The target is a DUF1905 domain-containing protein from the Parcubacteria group.

Target sequence: MKSFEVKGKVWRYQGEGAWHFVYVPKDLSQRIKDATRNKKKVGFHFVKVKATIGKTSWNTTLFPTKDGPYLIAIKADVRHKENIAEGDAVKIDCKLL

Starting nanobody, numbered sequentially along the chain: QVQLVESGGGLVQAGGSLRLSCAASGFTFSMSAMGWYRQAPGKEREFVAAIVVLTDYTYYADSVKGRFTISRDNAKNTVYLQMNSLKPEDTAVYYCAVRVADKGTTGFSDPYWGQGTQVTVSS

The predicted pose of the binder on its target:
Amino acid sequence: MKSFEVKGKVWRYQGEGAWHFVYVPKDLSQRIKDATRNKKKVGFHFVKVKATIGKTSWNTTLFPTKDGPYLIAIKADVRHKENIAEGDAVKIDCKLL
Amino acid sequence: QVQLVESGGGLVQAGGSLRLSCAASGFTFSMSAMGWYRQAPGKEREFVAAIVVLTDYTYYADSVKGRFTISRDNAKNTVYLQMNSLKPEDTAVYYCAVRVADKGTTGFSDPYWGQGTQVTVSS
């Protein structure tokens, strides 16, 4: 696995910073975990991706969650360029870095 | 300015317990991943435990699973490492580390490090 597609609704974190996220479905998240496992680099390492929505790309890190799904944050300038708001359905193309 | 202040280290007998604290400032605590590394004399720094504060996701090195627990207190911007059933091989300087999620990149930074606290476990 070198790339994958995420479809989901944008939701707004109600805490500081007003972060906007999309869930990566649980079974896709498990496949990403399996594909990025490195026995020699155990620990404080996070999955890095180049994400693309429409014509706009950015580099980011997948946020792991307790229940299995990853989160992808969509930064403010990407949301502005692509006219994305809370509640919108988006397609995010991700390339593993 | 990211600042991490470790405390709670000391001398303890094998089988005993210690709780380490890491007080954090200079970043949004809820949008961070915090953890602990340790370094024994003559050895490389090794991972111990981490927590993603936003999601409460935790993970541990195999050598400490079931004995150590990482937790946080959001009101105090503090992460704890409860260390139980301590062994002489747990003797090391324990370092708090943080990776900060930045709105500009929406990813986690490279680690920021504290200065460390000594844990010594005697036989």

Nothing here is measured in an experiment: the structures and the effects on binding are all computed predictions.

Problem: True or false: V52I strengthens predicted binding to the target.

Solution: False; predicted binding is essentially unchanged. In the binder's CDR2, Val52 rests against the target's Phe46 and Pro64, and isoleucine meets the same pair. Its extra carbon reaches no new partner, while binder Phe47 loses touch with target Phe44. The starting design remains the best design so far.

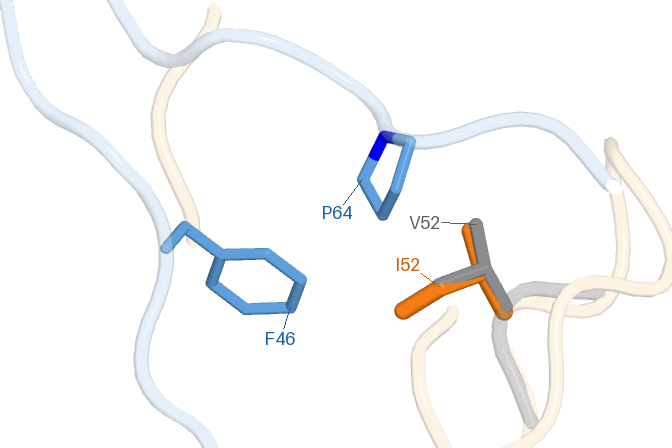
V52I beside target Phe46 and Pro64, with the old side chain in gray, the new one in orange and the target's residues in blue. Here and below, any dashes link polar atoms that lie close in one sampled model; a bond that most other predictions lack is treated as absent in the text.

Problem: In terms of predicted binding, is the M31I mutant an improvement or a regression over the best design so far?

Solution: Neither; it performs on par. Met31, in CDR1, lies against the target's aromatic Tyr13, Trp19 and Phe63. The shorter isoleucine keeps the first two but misses Phe63, and binder Lys103 loses its hydrogen bond to the backbone of target Gly17. Either hydrophobic side chain seems adequate here, and Met31 stays.

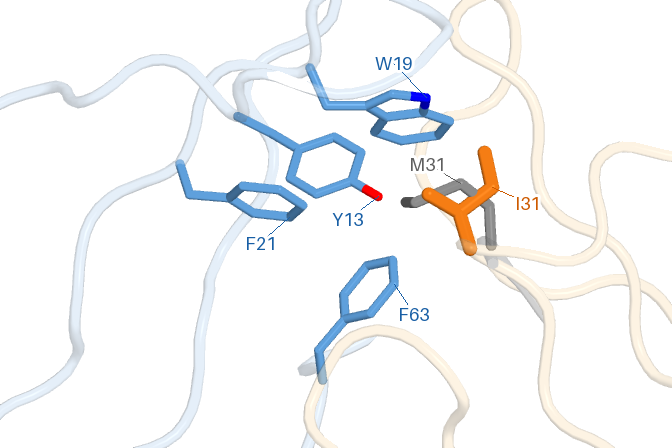
M31I with target Tyr13, Trp19, Phe21 and Phe63.

Problem: Might A33S make this nanobody a weaker binder of the target?

Solution: Not weaker, just equivalent in the prediction. Ala33 in CDR1 touches the target's Phe46, as does serine. The added hydroxyl finds no hydrogen bond on the target, which may be why it brings no benefit. Ala33 is kept.

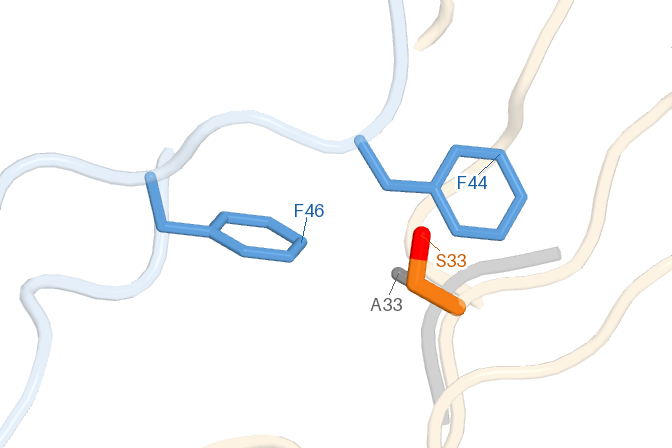
A33S near target Phe44 and Phe46.

Problem: Answer with up, down or flat: how does A101P affect computed binding?

Solution: Down. Ala101 in CDR3 sits against the target's Trp19, whereas proline makes no lasting contact. Nearby, binder Lys103 also loses Trp19, along with its hydrogen bond to the backbone of target Gly17. Proline restricts the backbone and may bend this stretch of the loop away from the tryptophan. The substitution is dropped.

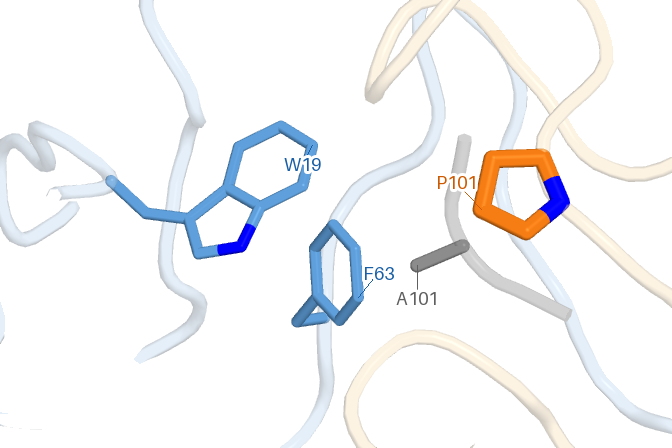
A101P with target Trp19 and Phe63.

Problem: What does T106V do to the modelled interaction with the target?

Solution: Nothing notable; the interaction holds. Thr106 in CDR3 nestles against the target's Trp19, Ala73 and Lys75 and hydrogen-bonds to its Thr60. Valine, similar in shape but without a hydroxyl, keeps those neighbors and bonds to Thr60 through its backbone. Binder Tyr37 also gains a hydrogen bond to the backbone of target Phe44. Shape may matter more than the hydroxyl here, but with no gain, Thr106 stays.

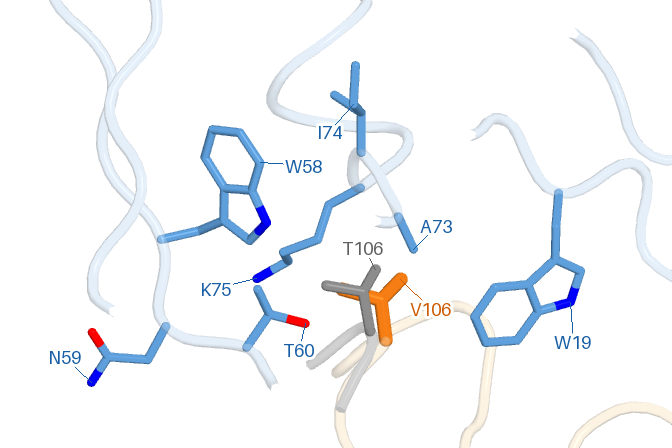
T106V among target Trp19, Thr60, Ala73 and Lys75.

Problem: Would you expect F108L to help this binder engage the target?

Solution: No, predicted engagement seems unaffected. Phe108 in CDR3 fits against the target's Phe46, Thr61 and Phe63. Leucine covers the same patch and hydrogen-bonds to Thr61 through its backbone, suggesting that an aromatic ring is optional. Elsewhere, binder Tyr59 meets target Phe46, and binder Arg99 comes close to the similarly charged target Lys48. Phe108 is retained.

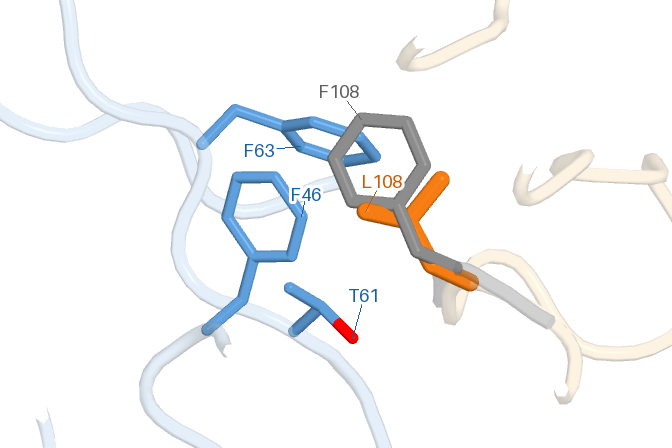
F108L with target Phe46, Thr61 and Phe63.

Problem: True or false: P111Y strengthens predicted binding to the target.

Solution: True, predicted binding improves. Pro111 in CDR3 has no stable contact with the target. Tyrosine leans against the target's Phe44 and hydrogen-bonds to its backbone. A ring tipped with a hydroxyl can serve both the nonpolar and the polar parts of that residue, which probably explains the gain. This mutant becomes the best design so far.

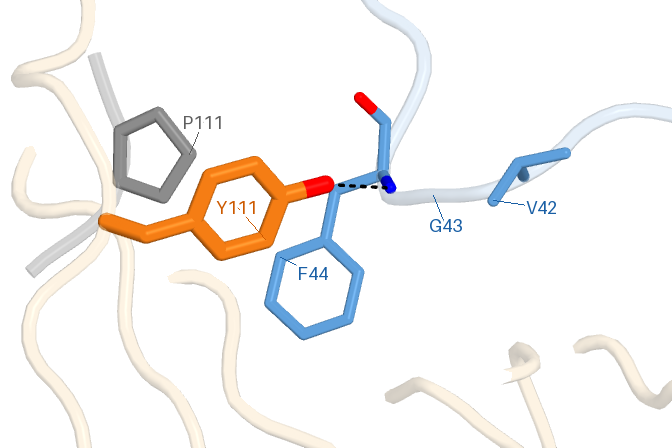
P111Y beside target Val42, Gly43 and Phe44.

Problem: Is adding G107Q an improvement or a regression in predicted binding?

Solution: An improvement. Gly107 in CDR3 only grazes the target's Thr61, while glutamine lies against Asn59 on a target strand. Binder Met31 loses its contact with target Phe63, but having a side chain to cover more of the strand apparently outweighs that. The best design so far now carries P111Y+G107Q.

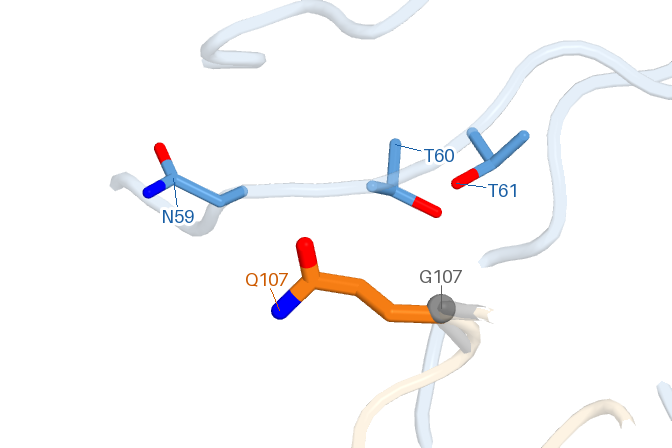
G107Q with target Asn59, Thr60 and Thr61.

Problem: Could you tell me whether A50N makes this a weaker binder?

Solution: Yes, it is predicted to be weaker. Ala50 in CDR2 touches the target's Phe44. Asparagine keeps that contact and adds a hydrogen bond to the backbone of target Gly43, but the binder's framework residues Tyr37 and Phe47 both lose Phe44. Binder Met31 also shifts from target Tyr13 to Phe63. The larger, polar side chain probably disturbs the aromatic cluster around Phe44, costing more than the bond returns. Ala50 stays.

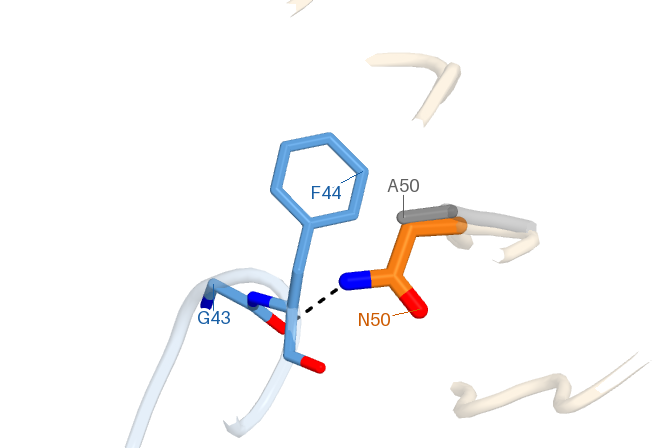
A50N beside target Gly43 and Phe44.

Problem: Up, down or flat: where does A101Y take computed binding?

Solution: Down. In the best design so far, Ala101 touches the target's Trp19 and Phe63. Tyrosine keeps both and hydrogen-bonds to target Thr60. Binder Thr106, however, loses target Trp19 and its own backbone bond to Thr60, instead resting on Thr60 and bonding to the backbone of target Asn59. Binder Lys103 regains its bond to target Gly17, while binder Met31 loses target Tyr13. The bulky ring seems to displace a well-seated neighbor, so alanine is kept.

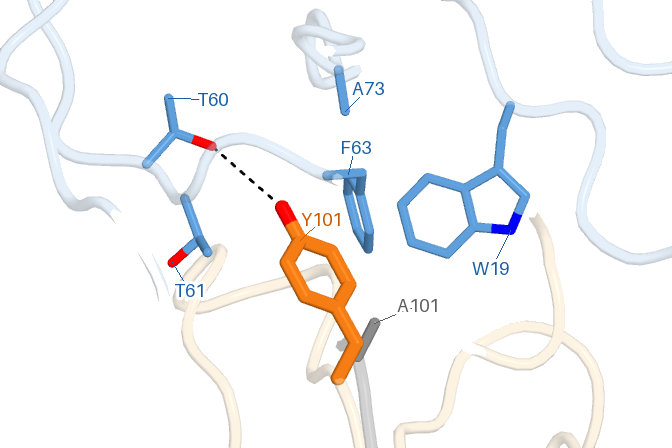
A101Y with target Trp19, Thr60, Thr61, Phe63 and Ala73.

Problem: What does D56Q do to the modelled interaction?

Solution: Nothing notable; it holds. Asp56 in CDR2 forms a salt bridge with the target's Lys66. Neutral glutamine gives up the charge pairing but still lies against the lysine, and binder Leu54 loses contact with target Phe63. The salt bridge appears to contribute little, perhaps because water competes for both charges. Asp56 remains.

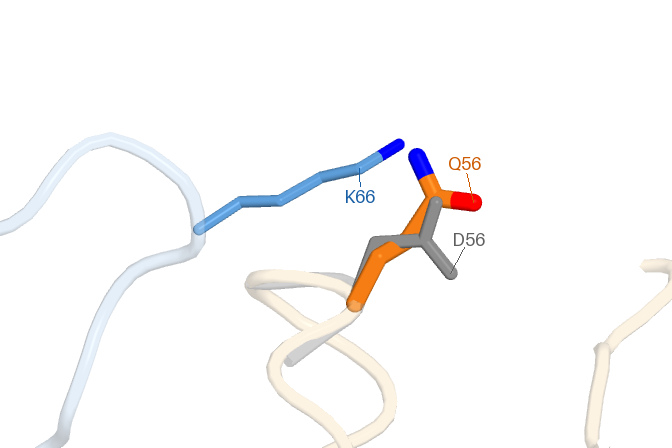
D56Q next to target Lys66.

Problem: Would you expect Q107L to help the binder engage the target?

Solution: No, predicted engagement is about the same. Binder Gln107 touches target Asn59, whereas leucine touches target Thr60. Binder Thr106 loses its backbone bond to Thr60, and binder Met31 trades target Tyr13 for Phe63. Since polar and nonpolar side chains do equally well, reaching the strand may count for more than the particular chemistry. Gln107 is carried forward.

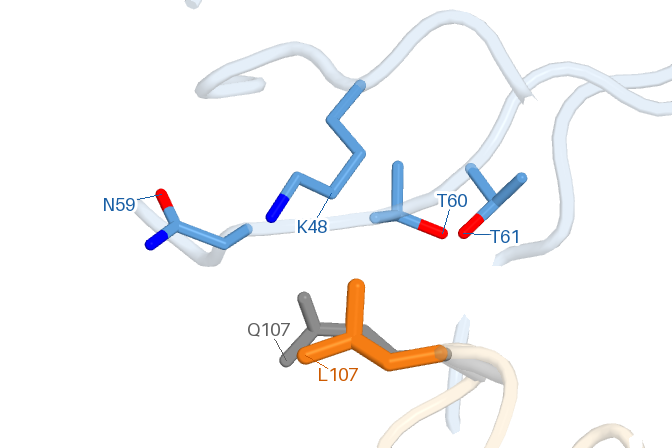
Q107L with target Lys48, Asn59, Thr60 and Thr61.

Problem: True or false: T55M strengthens predicted binding to the target.

Solution: False; predicted binding gets much weaker. Thr55 in CDR2 sits against the target's Pro64 and Thr65 and hydrogen-bonds to the Pro64 backbone. Methionine keeps Thr65 and reaches target Leu71, but gives up Pro64 and the bond. Its binder neighbors suffer too: Val52 loses target Pro64, Leu54 loses target Phe63, and Asp56 loses its salt bridge. A short, hydrogen-bonding side chain probably seats this whole loop. Thr55 stays.

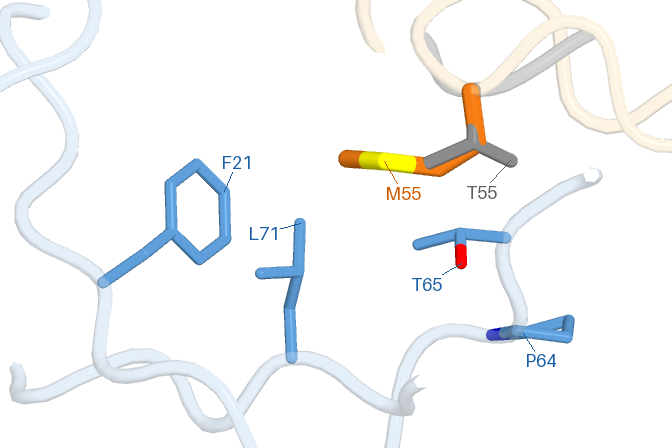
T55M among target Phe21, Pro64, Thr65 and Leu71.

Problem: In predicted binding, is the F108N mutant an improvement or a regression over the best design so far?

Solution: A regression, and a large one. Binder Phe108 covers the target's Phe46, Thr61 and Phe63, but asparagine holds no steady contact. The losses spread, with binder Thr28, Met31 and Ala101 parting from target Glu16, Tyr13 and Trp19 respectively, although Met31 picks up Phe63. Binder Arg99 also nears target Lys48. Given that leucine is tolerated, the patch seems to need a sizable hydrophobic partner. Phe108 is kept.

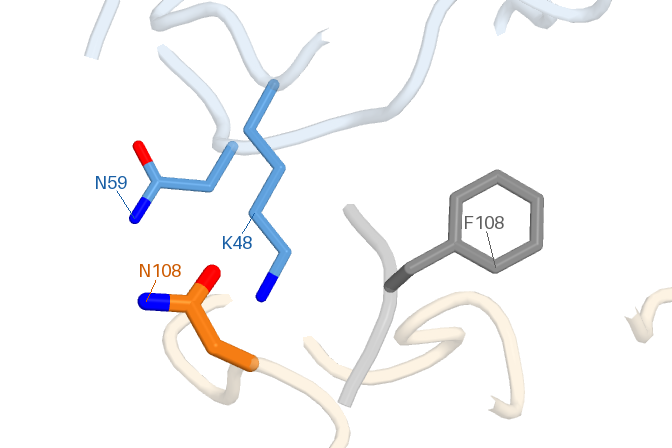
F108N with target Lys48 and Asn59, the old binder laid onto the new pose.

Problem: Might D102V make the nanobody a weaker binder?

Solution: Yes, a weaker binder by prediction. Asp102 in CDR3 only brushes the target's Trp19, and valine has no stable contact, so the position's own contacts hardly explain the result. Binder Phe47, Ala101 and Lys103 lose target Val42, Phe63 and Trp19 respectively, hinting that aspartate helps maintain the loop's shape. The substitution is dropped.

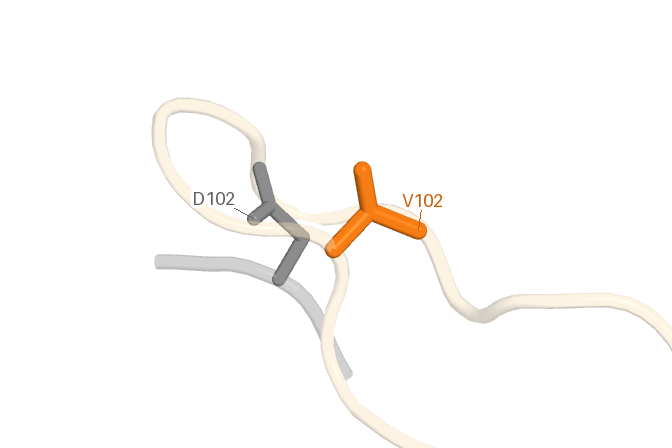
D102V, with no target residue close enough to be drawn.

Problem: Up, down or flat: how does T106H affect computed binding?

Solution: Down, by a lot. Like Thr106, the binder's histidine touches the target's Trp19, Ala73 and Lys75 and bonds to its Thr60 through the backbone. The side-chain bond to Thr60 disappears, as does the contact between binder Ala101 and target Phe63. Valine also lacks that bond and is tolerated in the starting design, so the likelier cause is a ring too bulky for the site, though the contacts do not settle it. Thr106 stays.

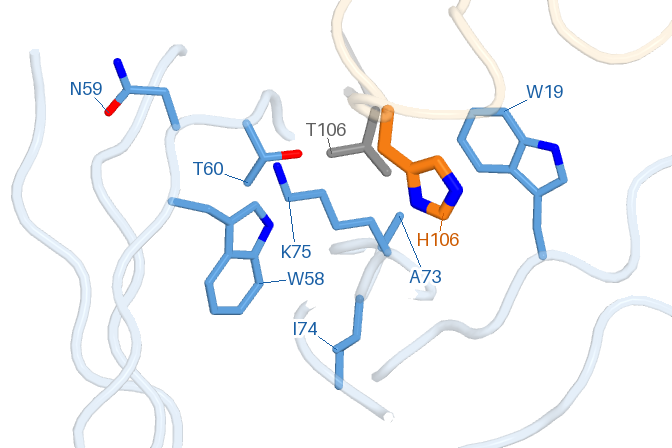
T106H among target Trp19, Thr60, Ala73 and Lys75.

Problem: What does V52Y do to the modelled interaction with the target?

Solution: It tightens the predicted interaction. In the best design so far, Val52 touches only the target's Pro64. Tyrosine spans target Phe46, Phe63 and Pro64 and hydrogen-bonds to the backbone of target His45. Binder Tyr59 also bonds to that backbone, and binder Thr106 gains a backbone-to-backbone bond with target Thr61.

In exchange, binder Ala97 loses its contact with target Phe44, binder Ala101 loses Phe63, and binder Arg99 loses its bond to the Phe44 backbone and approaches target Lys48. Since isoleucine brings no gain here, tyrosine's reach, ring and hydroxyl probably make the difference. The substitution is kept.

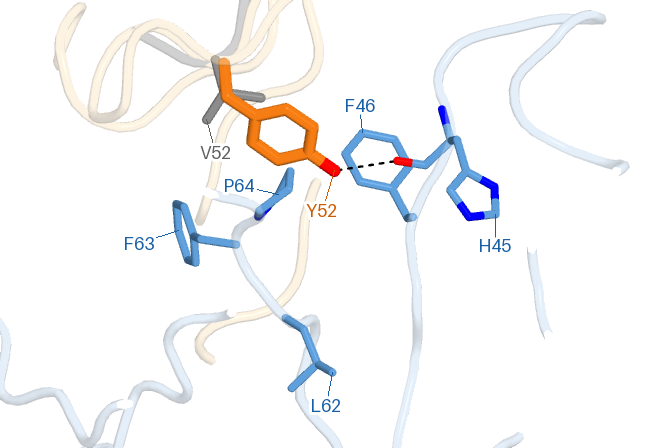
V52Y with target His45, Phe46, Leu62, Phe63 and Pro64.

The best design overall carries V52Y+G107Q+P111Y. It is predicted to bind far better than the starting nanobody, and its interface is modelled with confidence.

Final sequence: QVQLVESGGGLVQAGGSLRLSCAASGFTFSMSAMGWYRQAPGKEREFVAAIYVLTDYTYYADSVKGRFTISRDNAKNTVYLQMNSLKPEDTAVYYCAVRVADKGTTQFSDYYWGQGTQVTVSS

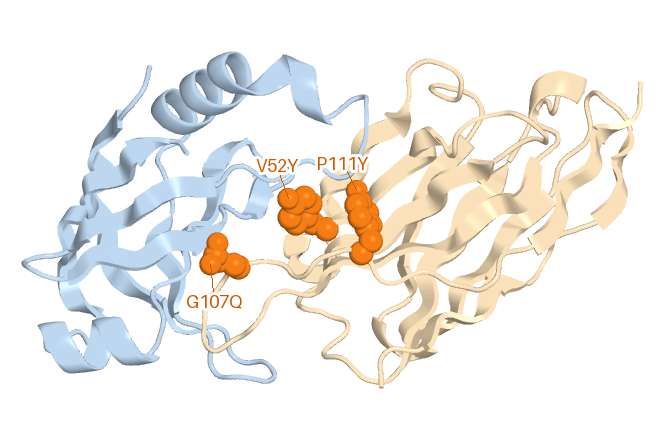
The whole final complex, with the target in pale blue, the binder in pale orange and the side chains that differ from the start as orange spheres.

The predictions favor a binder that covers the target's aromatic residues, especially Trp19, Phe44, Phe46 and Phe63, while hydrogen-bonding to the backbone nearby. Tyrosines at binder positions 52 and 111 do both. Position 107 benefits from a side chain that reaches the target strand at Asn59 or Thr60, whether glutamine or leucine.

Binder positions 55, 106 and 108 appear to anchor the interface. The predictions favor a short hydrogen-bonding threonine at 55, a compact branched threonine or valine at 106, and a large hydrophobic phenylalanine or leucine at 108. Alanine fares best among the residues tried at 50 and 101, and aspartate is preferred to valine at 102. Positions 31, 33 and 56 accept modest changes, even the loss of a salt bridge.

What the predictions disfavor in the binder is extra bulk at 50, 55, 101 or 106, proline at 101, and a small polar residue at 108. A new hydrogen bond does not by itself improve predicted binding, particularly when the side chain that makes it pulls its neighbors off the target's aromatic rings.